# Replacements in a minibinder against a BMP family substrate-binding protein

The target was the BMP family ABC transporter substrate-binding protein from a Chloroflexota bacterium.

Target sequence: MARVGMEGWWALLLLMAGLMAACGEPGAAPDSAKTHVCIATNADGLASHTFNQLAITGARGAGAQVQIVASHATSDYLSSLQRCATAHPDLVIAISPDMATAVWRAAQLHQTQRFALVDATPIDDNGQPVDLGNVADLLFKQQEPAYLVGALAGLMEKEKVGNASHNVLGILGANHGPAVDPYIAGFIAGARSTDPGVIVKLTYSDSQDPAFCKQLGITQISGGADIVFEVTGRCASGYIDAAYDASVYAIGSNNDEAFVSPAVITSALKRVDHVVGLTVQRLEAGQFRGGQQIFSVQEDATGFTMPSSIVPQDVINQVLDIRVKIRNGVIVPPDTIPPGV

Starting binder sequence: MFSEKEREDLFHYFARIVVEDRSDAGDPREPVSEETFERGVRELTRALRSNEKLRGISEERIERLSRELLRLYREHGGDLLSEEFKREFEELLR

Co-folded model of the target and the binder:
């Protein structure tokens, strides 16, 4: 059935009240008709490297016509999602855990609309995860990219690259939980796989204040840490600043954080653009489904950014070999932190 | 002007302002009104004035720098990590 890609969809619905048997022909037109994707952003903005911009890039890269509804505060999220849904796109995309409750509410109000939620599962008003038949939860095995950058850190310590000579790694996590702990678990395992004698100093921050996290970094570095890994939010820049001030190294998480500081030598990466592109392709192939979809190195959805020139090519090549072993199932990064850390 | 290290530090300071502070919340690839652009210049000027490496520079000169940096940033679609943006950023600070 040819699609009518127009704003008058509500008018067509009213007309179809008298012709309900006429709709439902299979197949999409093969010509210039594009999948319509509406992206309701979270409030993180549209700068490069944000998940918002990566989602836009991924949808456009898959050939979709992209409508953007930008949110500027959490209070905008439900209205942004509903504005997308009233345009009747093939897919509404929402971004990150802070939209999880708004998606839960919007998807119930618009039960025939398909949604995707990047990096989270919908959460009800009681804080409980809920799988909805019209929401694809686009999730990542974050222990995979953490294992890769952990292995990189271990090799740098073992080979005493630059200022990485103390064989001590620092880790700063946000609150305990499933968003953070698998990153930490993967990183520790990766570092120990390439440097069994490495010492790891793990701290959790109870604050999103960059100055607070900087002090935690100073404490770890004074104790010998010379590569630090952050799995935090807004306070990450303070922790990274501690590394910069001490002329040691930092590793980012989620997205490319090289813009934050020269201390950042690589970042554990969730390829949101690739995952969104795959989701559009699956939708076009009639393979959309609700519920959790966990993306991994198998879909090329996790990795690490091209490291700074301080990282020797030999180290990079060994980490790329490890990535192949993860892809082939020879290495299975853990998602639980070992006892005694 | 600025040393190589000072230019690198200012690059990362600028990058944090435009990404993390969200002083310009719009899509950097899209045009903005003159009022929105001028608001961005004022916010960046305030942030740059607080940087100790710029302490000896007049507010007028910091404002001109802010305007040039935001224009450059938007001309490159907000792509802070492209080699062309980095090169032109360096040239503005030489």
């Amino acid at each position: 059935m040819a699609r009518v890609g127009m704003e008058g969809w509500w008018a067509l619905l009213l007309l179809m009240a008298g012709l309900m048997a006429a709709c439902g022909e299979p197949g999409a037109a093969p010509d210039s008709a594009k999948t319509h994707v509406c992206i309701a952003t979270n409030a993180d903005g549209l700068a490069s490297h944000t998940f918002n911009q990566l989602a836009i890039t991924g949808a456009r890269g898959a050939g979709a016509q992209v409508q953007i509804v930008a949110s500027h505060a959490t209070s905008d999220y439900l209205s942004s999602l509903q504005r997308c849904a009233t345009a009747h796109p093939d897919l509404v995309i929402a971004i990150s855990p802070d939209m999880a409750t708004a998606v839960w509410r919007a998807a119930q109000l618009h039960q025939t609309q398909r949604f995707a939620l990047v990096d989270a599962t919908p959460i009800d008003d009681n804080g409980q995860p809920v799988d909805l038949g019209n929401v694809a939860d686009l999730l990542f095995k974050q222990q995979e990219p953490a294992y890769l950058v952990g292995a990189l850190a271990g090799l740098m310590e073992k080979e005493k690259v630059g200022n990485a000579s103390h064989n001590v790694l620092g880790i700063l996590g946000a609150n305990h939980g499933p968003a953070v702990d698998p990153y930490i678990a993967g990183f520790i395992a990766g570092a120990r796989s390439t440097d069994p004698g490495v010492i790891v100093k793990l701290t959790y921050s109870d604050s999103q204040d960059p100055a607070f996290c900087k002090q935690l970094g100073i404490t770890q570095i004074s104790g010998g840490a010379d590569i630090v890994f952050e799995v935090t939010g807004r306070c990450a820049s303070g922790y990274i600043d501690a590394a910069y001030d001490a002329s040691v190294y930092a590793i980012g998480s989620n997205n490319d954080e090289a813009f934050v500081s020269p201390a950042v030598i690589t970042s554990a990466l969730k390829r949101v653009d690739h995952v969104v592109g795959l989701t559009v392709q699956r939708l076009e192939a009639g393979q959309f489904r609700g519920g959790q979809q966990i993306f991994s190195v198998q879909e090329d959805a996790t990795g690490f950014t091209m490291p700074s020139s301080i990282v020797p090519q030999d180290v990079i090549n060994q980490v790329l070999d490890i990535r192949v072993k993860i892809r082939n199932g020879v290495i299975v990064p853990p998602d639980t932190i070992p006892p005694g850390v | 002007m600025f040393s190589e290290k000072e230019r690198e530090d200012l690059f990362h300071y600028f990058a944090r302002i435009v990404v993390e502070d969200r002083s310009d919340a719009g899509d950097p690839r899209e045009p903005v009104s003159e009022e929105t652009f001028e608001r961005g210049v004022r916010e960046l000027t305030r942030a740059l004035r607080s940087n100790e490496k710029l302490r000896g520079i007049s507010e007028e000169r910091i404002e001109r720098l802010s305007r040039e940096l935001l224009r450059l940033y938007r001309e490159h679609g907000g792509d802070l990590l492209s080699e062309e943006f980095k090169r032109e950023f360096e040239e503005l600070l030489r």

Every structure described here was predicted, and every effect rests on a computed rating of the interface rather than on a measurement.

## Design 1: V18K and D27S

With V18K and D27S, the binder scored far below the starting sequence, which remained the baseline, or best design so far. Binder Val18 had grazed target Ala47 from helix 1, and loop residue Asp27 had rested against target Leu46. The variant could not be placed reliably on the target, and the effects of its two replacements could not be separated.

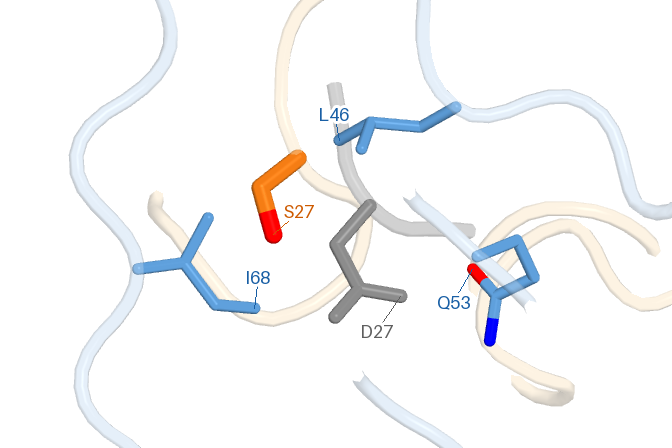
D27S is shown with the old side chain in gray, the new one in orange, and target Leu46, Gln53 and Ile68 in blue. Here and below, any dashes link polar atoms that lie close in one sampled model; a bond that most other predictions lack is treated as absent in the text.

## Design 2: V19T and P28I

Pairing V19T with P28I made predicted affinity fall steeply. In the baseline, Val19 of helix 1 lay against target Ala47 and Phe259, and loop residue Pro28 against target Leu46. A hydroxyl in a nonpolar contact or a loop freed from proline's constraint could have been responsible, but no dependable complex emerged to distinguish them.

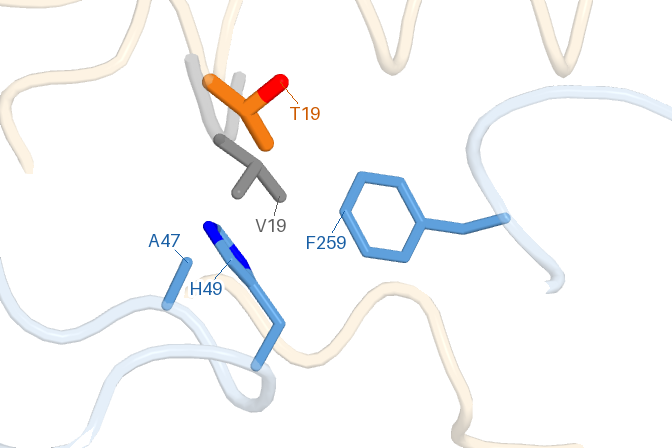
V19T is shown with target Ala47, His49 and Phe259.

## Design 3: R22P

R22P improved predicted binding and was carried forward. The binder's loop arginine had leaned on target Ala43 and hydrogen-bonded to its backbone, whereas proline only brushed target Ala43, Asp44, Gly45 and His72. Such light contacts did not explain the gain, though proline's restricted backbone may have steadied the loop.

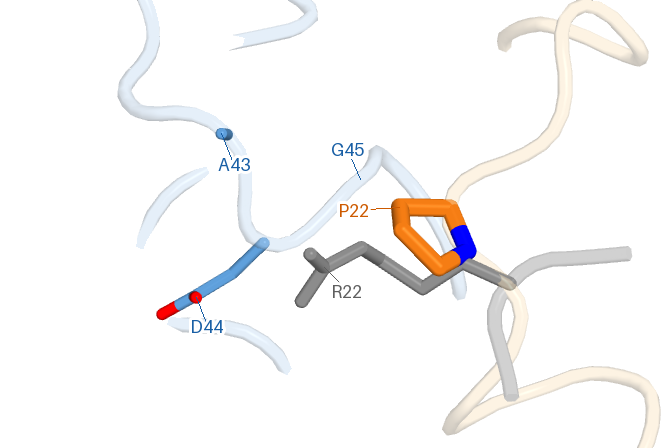
R22P appears beside target Ala43, Asp44 and Gly45.

## Design 4: R64E

The charge reversal R64E in helix 3 left predicted binding essentially unchanged and was not kept. Neither side chain engaged the target consistently. Elsewhere, binder Asp27 lost its packing with target Leu46, as did binder Pro28 with target Ala47, which suggested that these contacts contributed little.

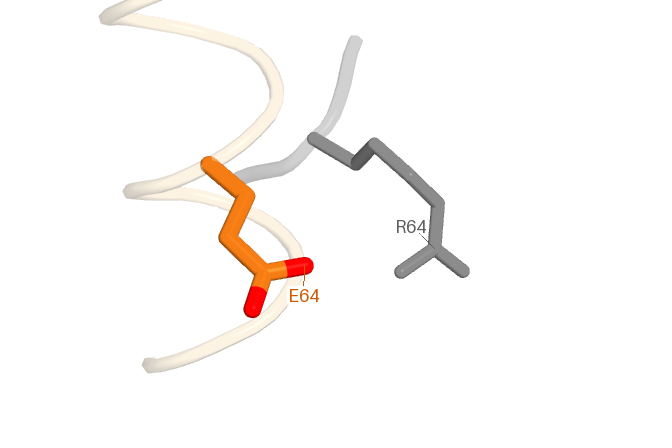
R64E is shown with no target residue close enough to draw.

## Design 5: V19S

The V19S design ranked lower than the baseline. Serine retained the contact with target Phe259 but gave up valine's contact with target Ala47, from which binder Pro28 also parted. In this setting, the smaller and more polar side chain probably covered the nonpolar patch less well.

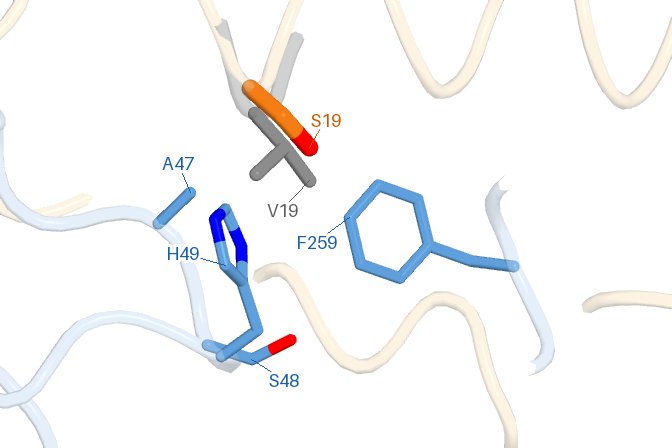
V19S is shown among target Ala47, Ser48, His49 and Phe259.

## Design 6: V19I

V19I was far inferior to the baseline by the score, and its placement on the target was uncertain. Isoleucine preserves valine's branching and nonpolar character while adding one carbon. The space beside target Ala47 and Phe259 may therefore have been too tight for extra bulk.

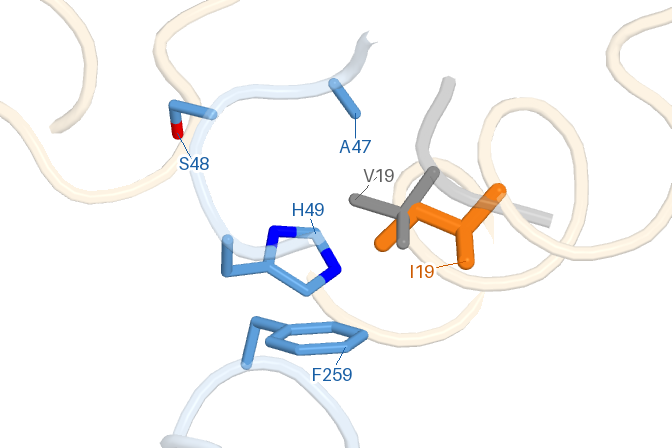
V19I is shown among target Ala47, Ser48, His49 and Phe259.

## Design 7: S23D

Predicted affinity fell sharply with the loop replacement S23D. Binder Ser23 had made no persistent contact with the target, and the variant gave no trustworthy bound arrangement, so the contacts left the loss unexplained.

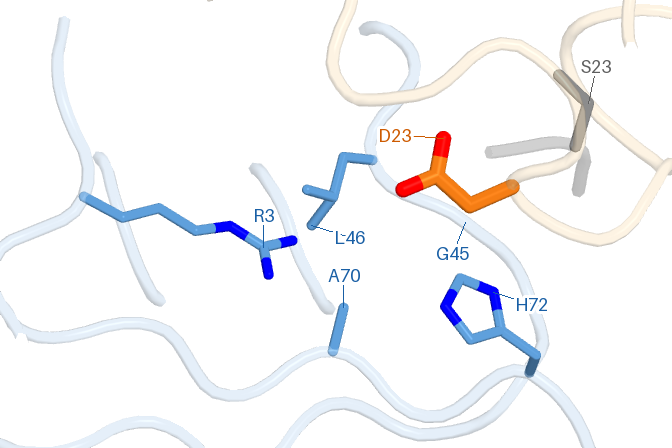
S23D appears with target Arg3, Gly45, Leu46, Ala70 and His72.

## Design 8: V19S and L81N

Together, V19S and L81N scored far below the baseline. Binder Leu81 had nestled from its loop against target His49, Asp256, Ala258 and Phe259, sharing that phenylalanine with binder Val19. Making both side chains polar may have removed too much nonpolar packing, although the modelled complex was too uncertain to show it.

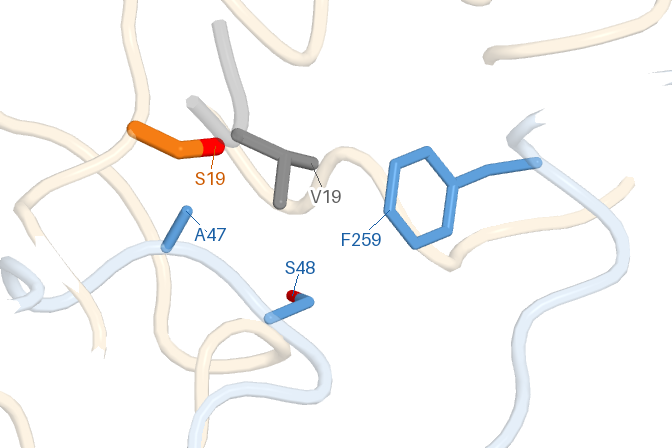
V19S is laid onto the earlier design's pose, beside target Ala47, Ser48 and Phe259.

## Design 9: L81N

On its own, L81N greatly reduced predicted binding, and the baseline still carried only R22P. Again no reliable binding mode emerged. Asparagine is close to leucine in size, but its amide needs hydrogen-bond partners when buried, and in this sequence it may have been poorly placed to reach them.

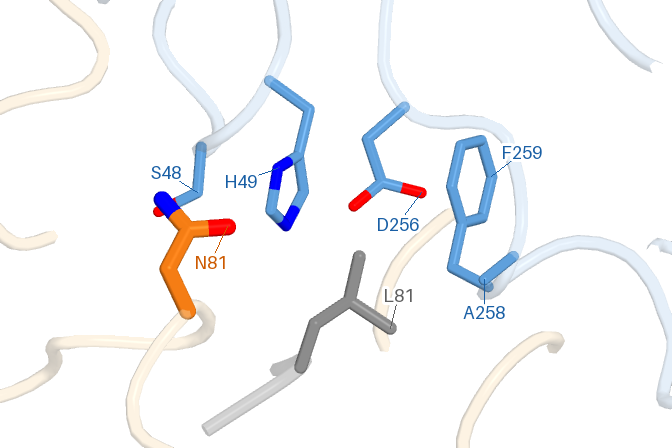
L81N is laid onto the earlier design's pose, with target Ser48, His49, Asp256, Ala258 and Phe259.

## Design 10: L81N and F85M

The combination of L81N and F85M ranked higher and became the baseline. The binder shifted on the target, and its Asn81 hydrogen-bonded to target His49 and Asp256 and to the backbone of Asp256 and Phe259, while packing against the latter two. Binder Leu80 gained contact with Phe259, perhaps making up for the lost leucine. Binder Pro28 left target Ala47, and binder Arg29 approached the like-charged target Arg60.

Neither Phe85 nor Met85, in binder helix 4, held a lasting target contact, yet F85M was the only difference from design 9. It may have acted indirectly, letting the binder settle where the asparagine found partners. F85M was not tried alone.

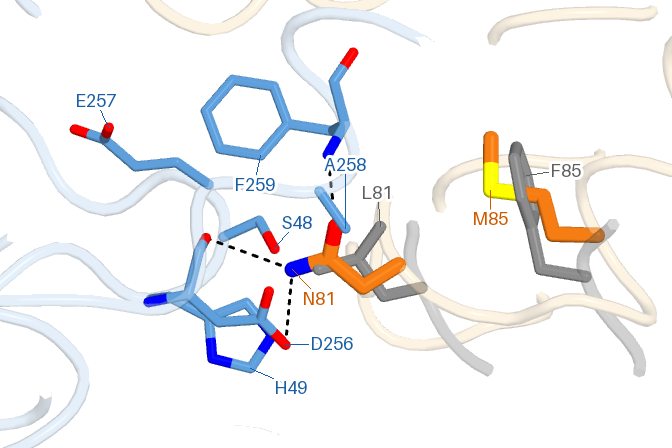
L81N and F85M are shown with target Ser48, His49, Asp256, Glu257, Ala258 and Phe259.

## Design 11: R16E and A25P

Introducing R16E with A25P sent predicted affinity far below the new baseline and left the binding geometry unresolved. Arg16 of binder helix 1 had formed a salt bridge with target Asp241, and had both packed against target Val260 and hydrogen-bonded to its backbone. Glutamate would be expected to repel Asp241. Binder Ala25 had no regular target contact, but proline might also have distorted its loop.

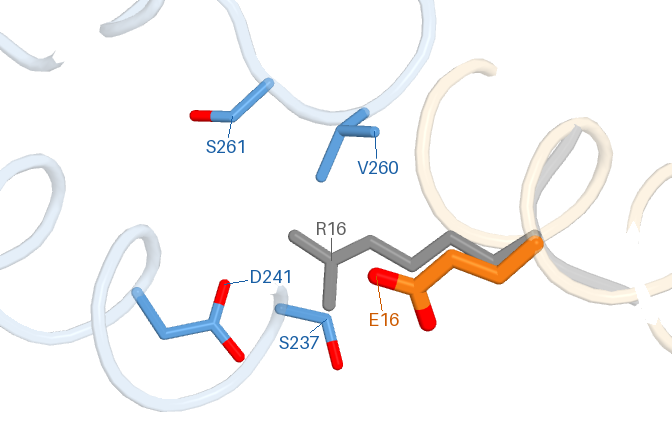
R16E is laid onto the earlier design's pose, near target Ser237, Asp241, Val260 and Ser261.

## Design 12: E20P and A25I

The design bearing E20P and A25I ranked much lower. Binder Glu20 had skimmed target Ser237, while proline lightly met target Ala43 and Asp44; binder position 25 still had no steady partner. New hydrogen bonds, from binder His12 to the target Val260 backbone and from binder Asp24 to target His72, did not prevent the loss. Proline, which lacks a backbone NH, may have disturbed helix 1, but its effect was not isolated.

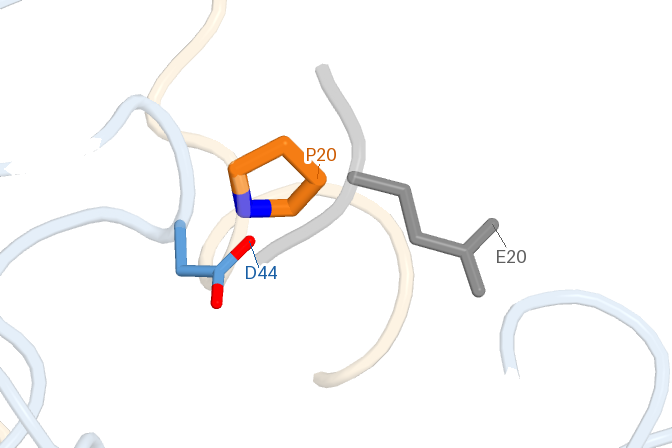
E20P is shown near target Asp44, with the old binder laid onto the new pose.

## Design 13: V19S

Predicted affinity rose when V19S was made in the baseline containing Asn81 and Met85, and the replacement was kept. Serine, like valine, lay against target Phe259. Binder Asp24 gained a hydrogen bond to target His72, while binder Asn81 lost one to target Asp256.

Here Val19 already lacked the packing with target Ala47 that serine had forfeited in design 5. The smaller residue plausibly cost less in the shifted complex and gave the following loop room to adjust.

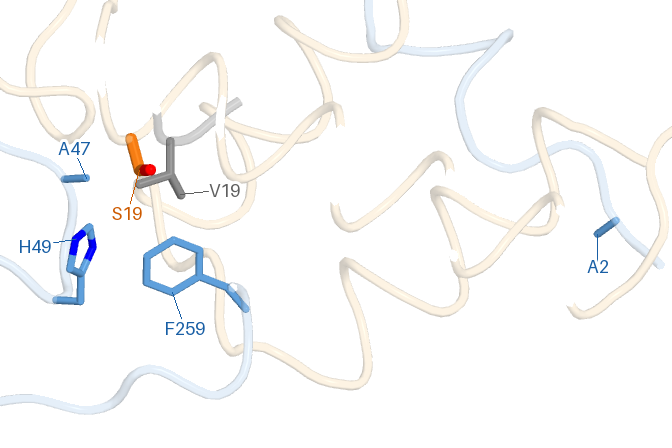
V19S appears with target Ala2, Ala47, His49 and Phe259.

## Design 14: S23D

On this baseline, S23D scored about level and was not adopted. Neither serine nor aspartate maintained a target contact. The contrast with design 7 suggested that tolerance of a charge here depended on the rest of the binder.

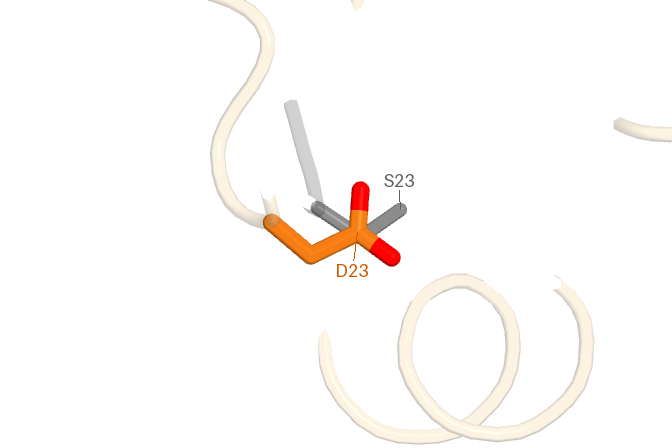
S23D is shown with no target residue within drawing range.

## Design 15: R42E

R42E made no appreciable difference to predicted binding, so the baseline stood. This helix 2 position had no consistent contact with the target with either charge, which fitted the neutral result.

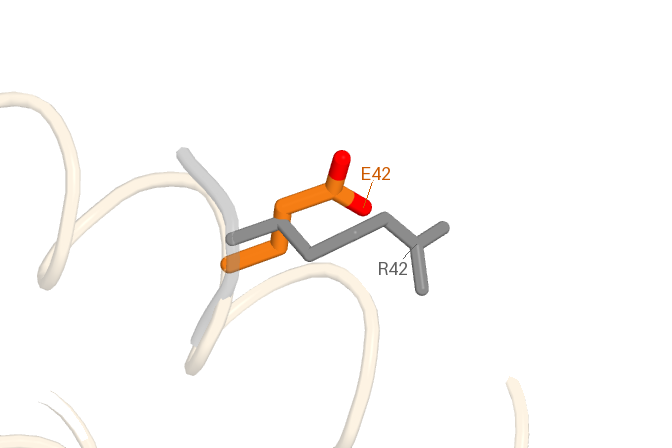
R42E is shown with no target residue near enough to include.

## Design 16: S19N and D27H

With S19N and D27H, the design was markedly inferior by the score. Binder Asn19 still met target Phe259. Binder His27 kept aspartate's hydrogen bond to target Gln53 and lay against target Leu46, but the salt bridge to target Arg60 was gone. The binder shifted, losing hydrogen bonds from its Asp24 to target His72 and from its Arg29 to target Thr57. The missing negative charge, the added bulk at position 19, or both could have caused the decline.

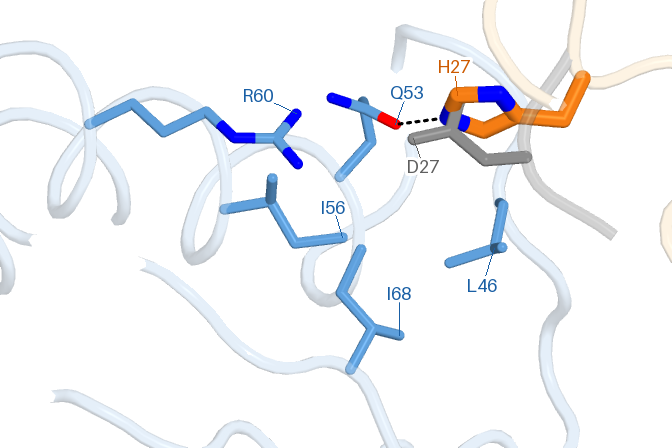
D27H is shown with target Leu46, Gln53, Ile56, Arg60 and Ile68.

## The combined replacements: V19S, R22P, L81N and F85M

Design 13 was the best overall. It scored far above the starting binder, and its interface was predicted with confidence.

Final binder sequence: MFSEKEREDLFHYFARIVSEDPSDAGDPREPVSEETFERGVRELTRALRSNEKLRGISEERIERLSRELLRLYREHGGDLNSEEMKREFEELLR

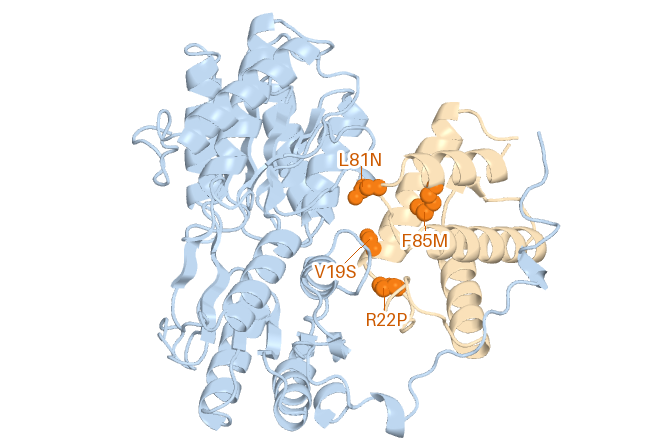
The whole final complex is shown with the target in pale blue, the binder in pale orange and the side chains that differ from the start as orange spheres.

## What the predictions favored

The favored interface centered on target Phe259, surrounded by binder His12, Ala15, Ser19, Leu80 and Asn81. Along binder helix 1, Lys5 and Asp9 hydrogen-bonded to target Tyr244, His12 bonded to the target backbone, and Arg16 supplied a positive charge for target Asp241.

The following binder loop offered acidic side chains, Asp27 and Glu30 for target Arg60 and Asp24 for target His72. Its Pro28 covered target Leu46, and its Arg29 hydrogen-bonded to target Thr57.

The predictions preferred proline at binder position 22, asparagine at 81 only alongside Met85, and a small residue at 19, with serine surpassing valine once that pair was present. They argued against larger side chains at 19 and, on the weaker evidence of paired replacements, against reversing the charge at 16, removing it at 27 or placing proline at 20.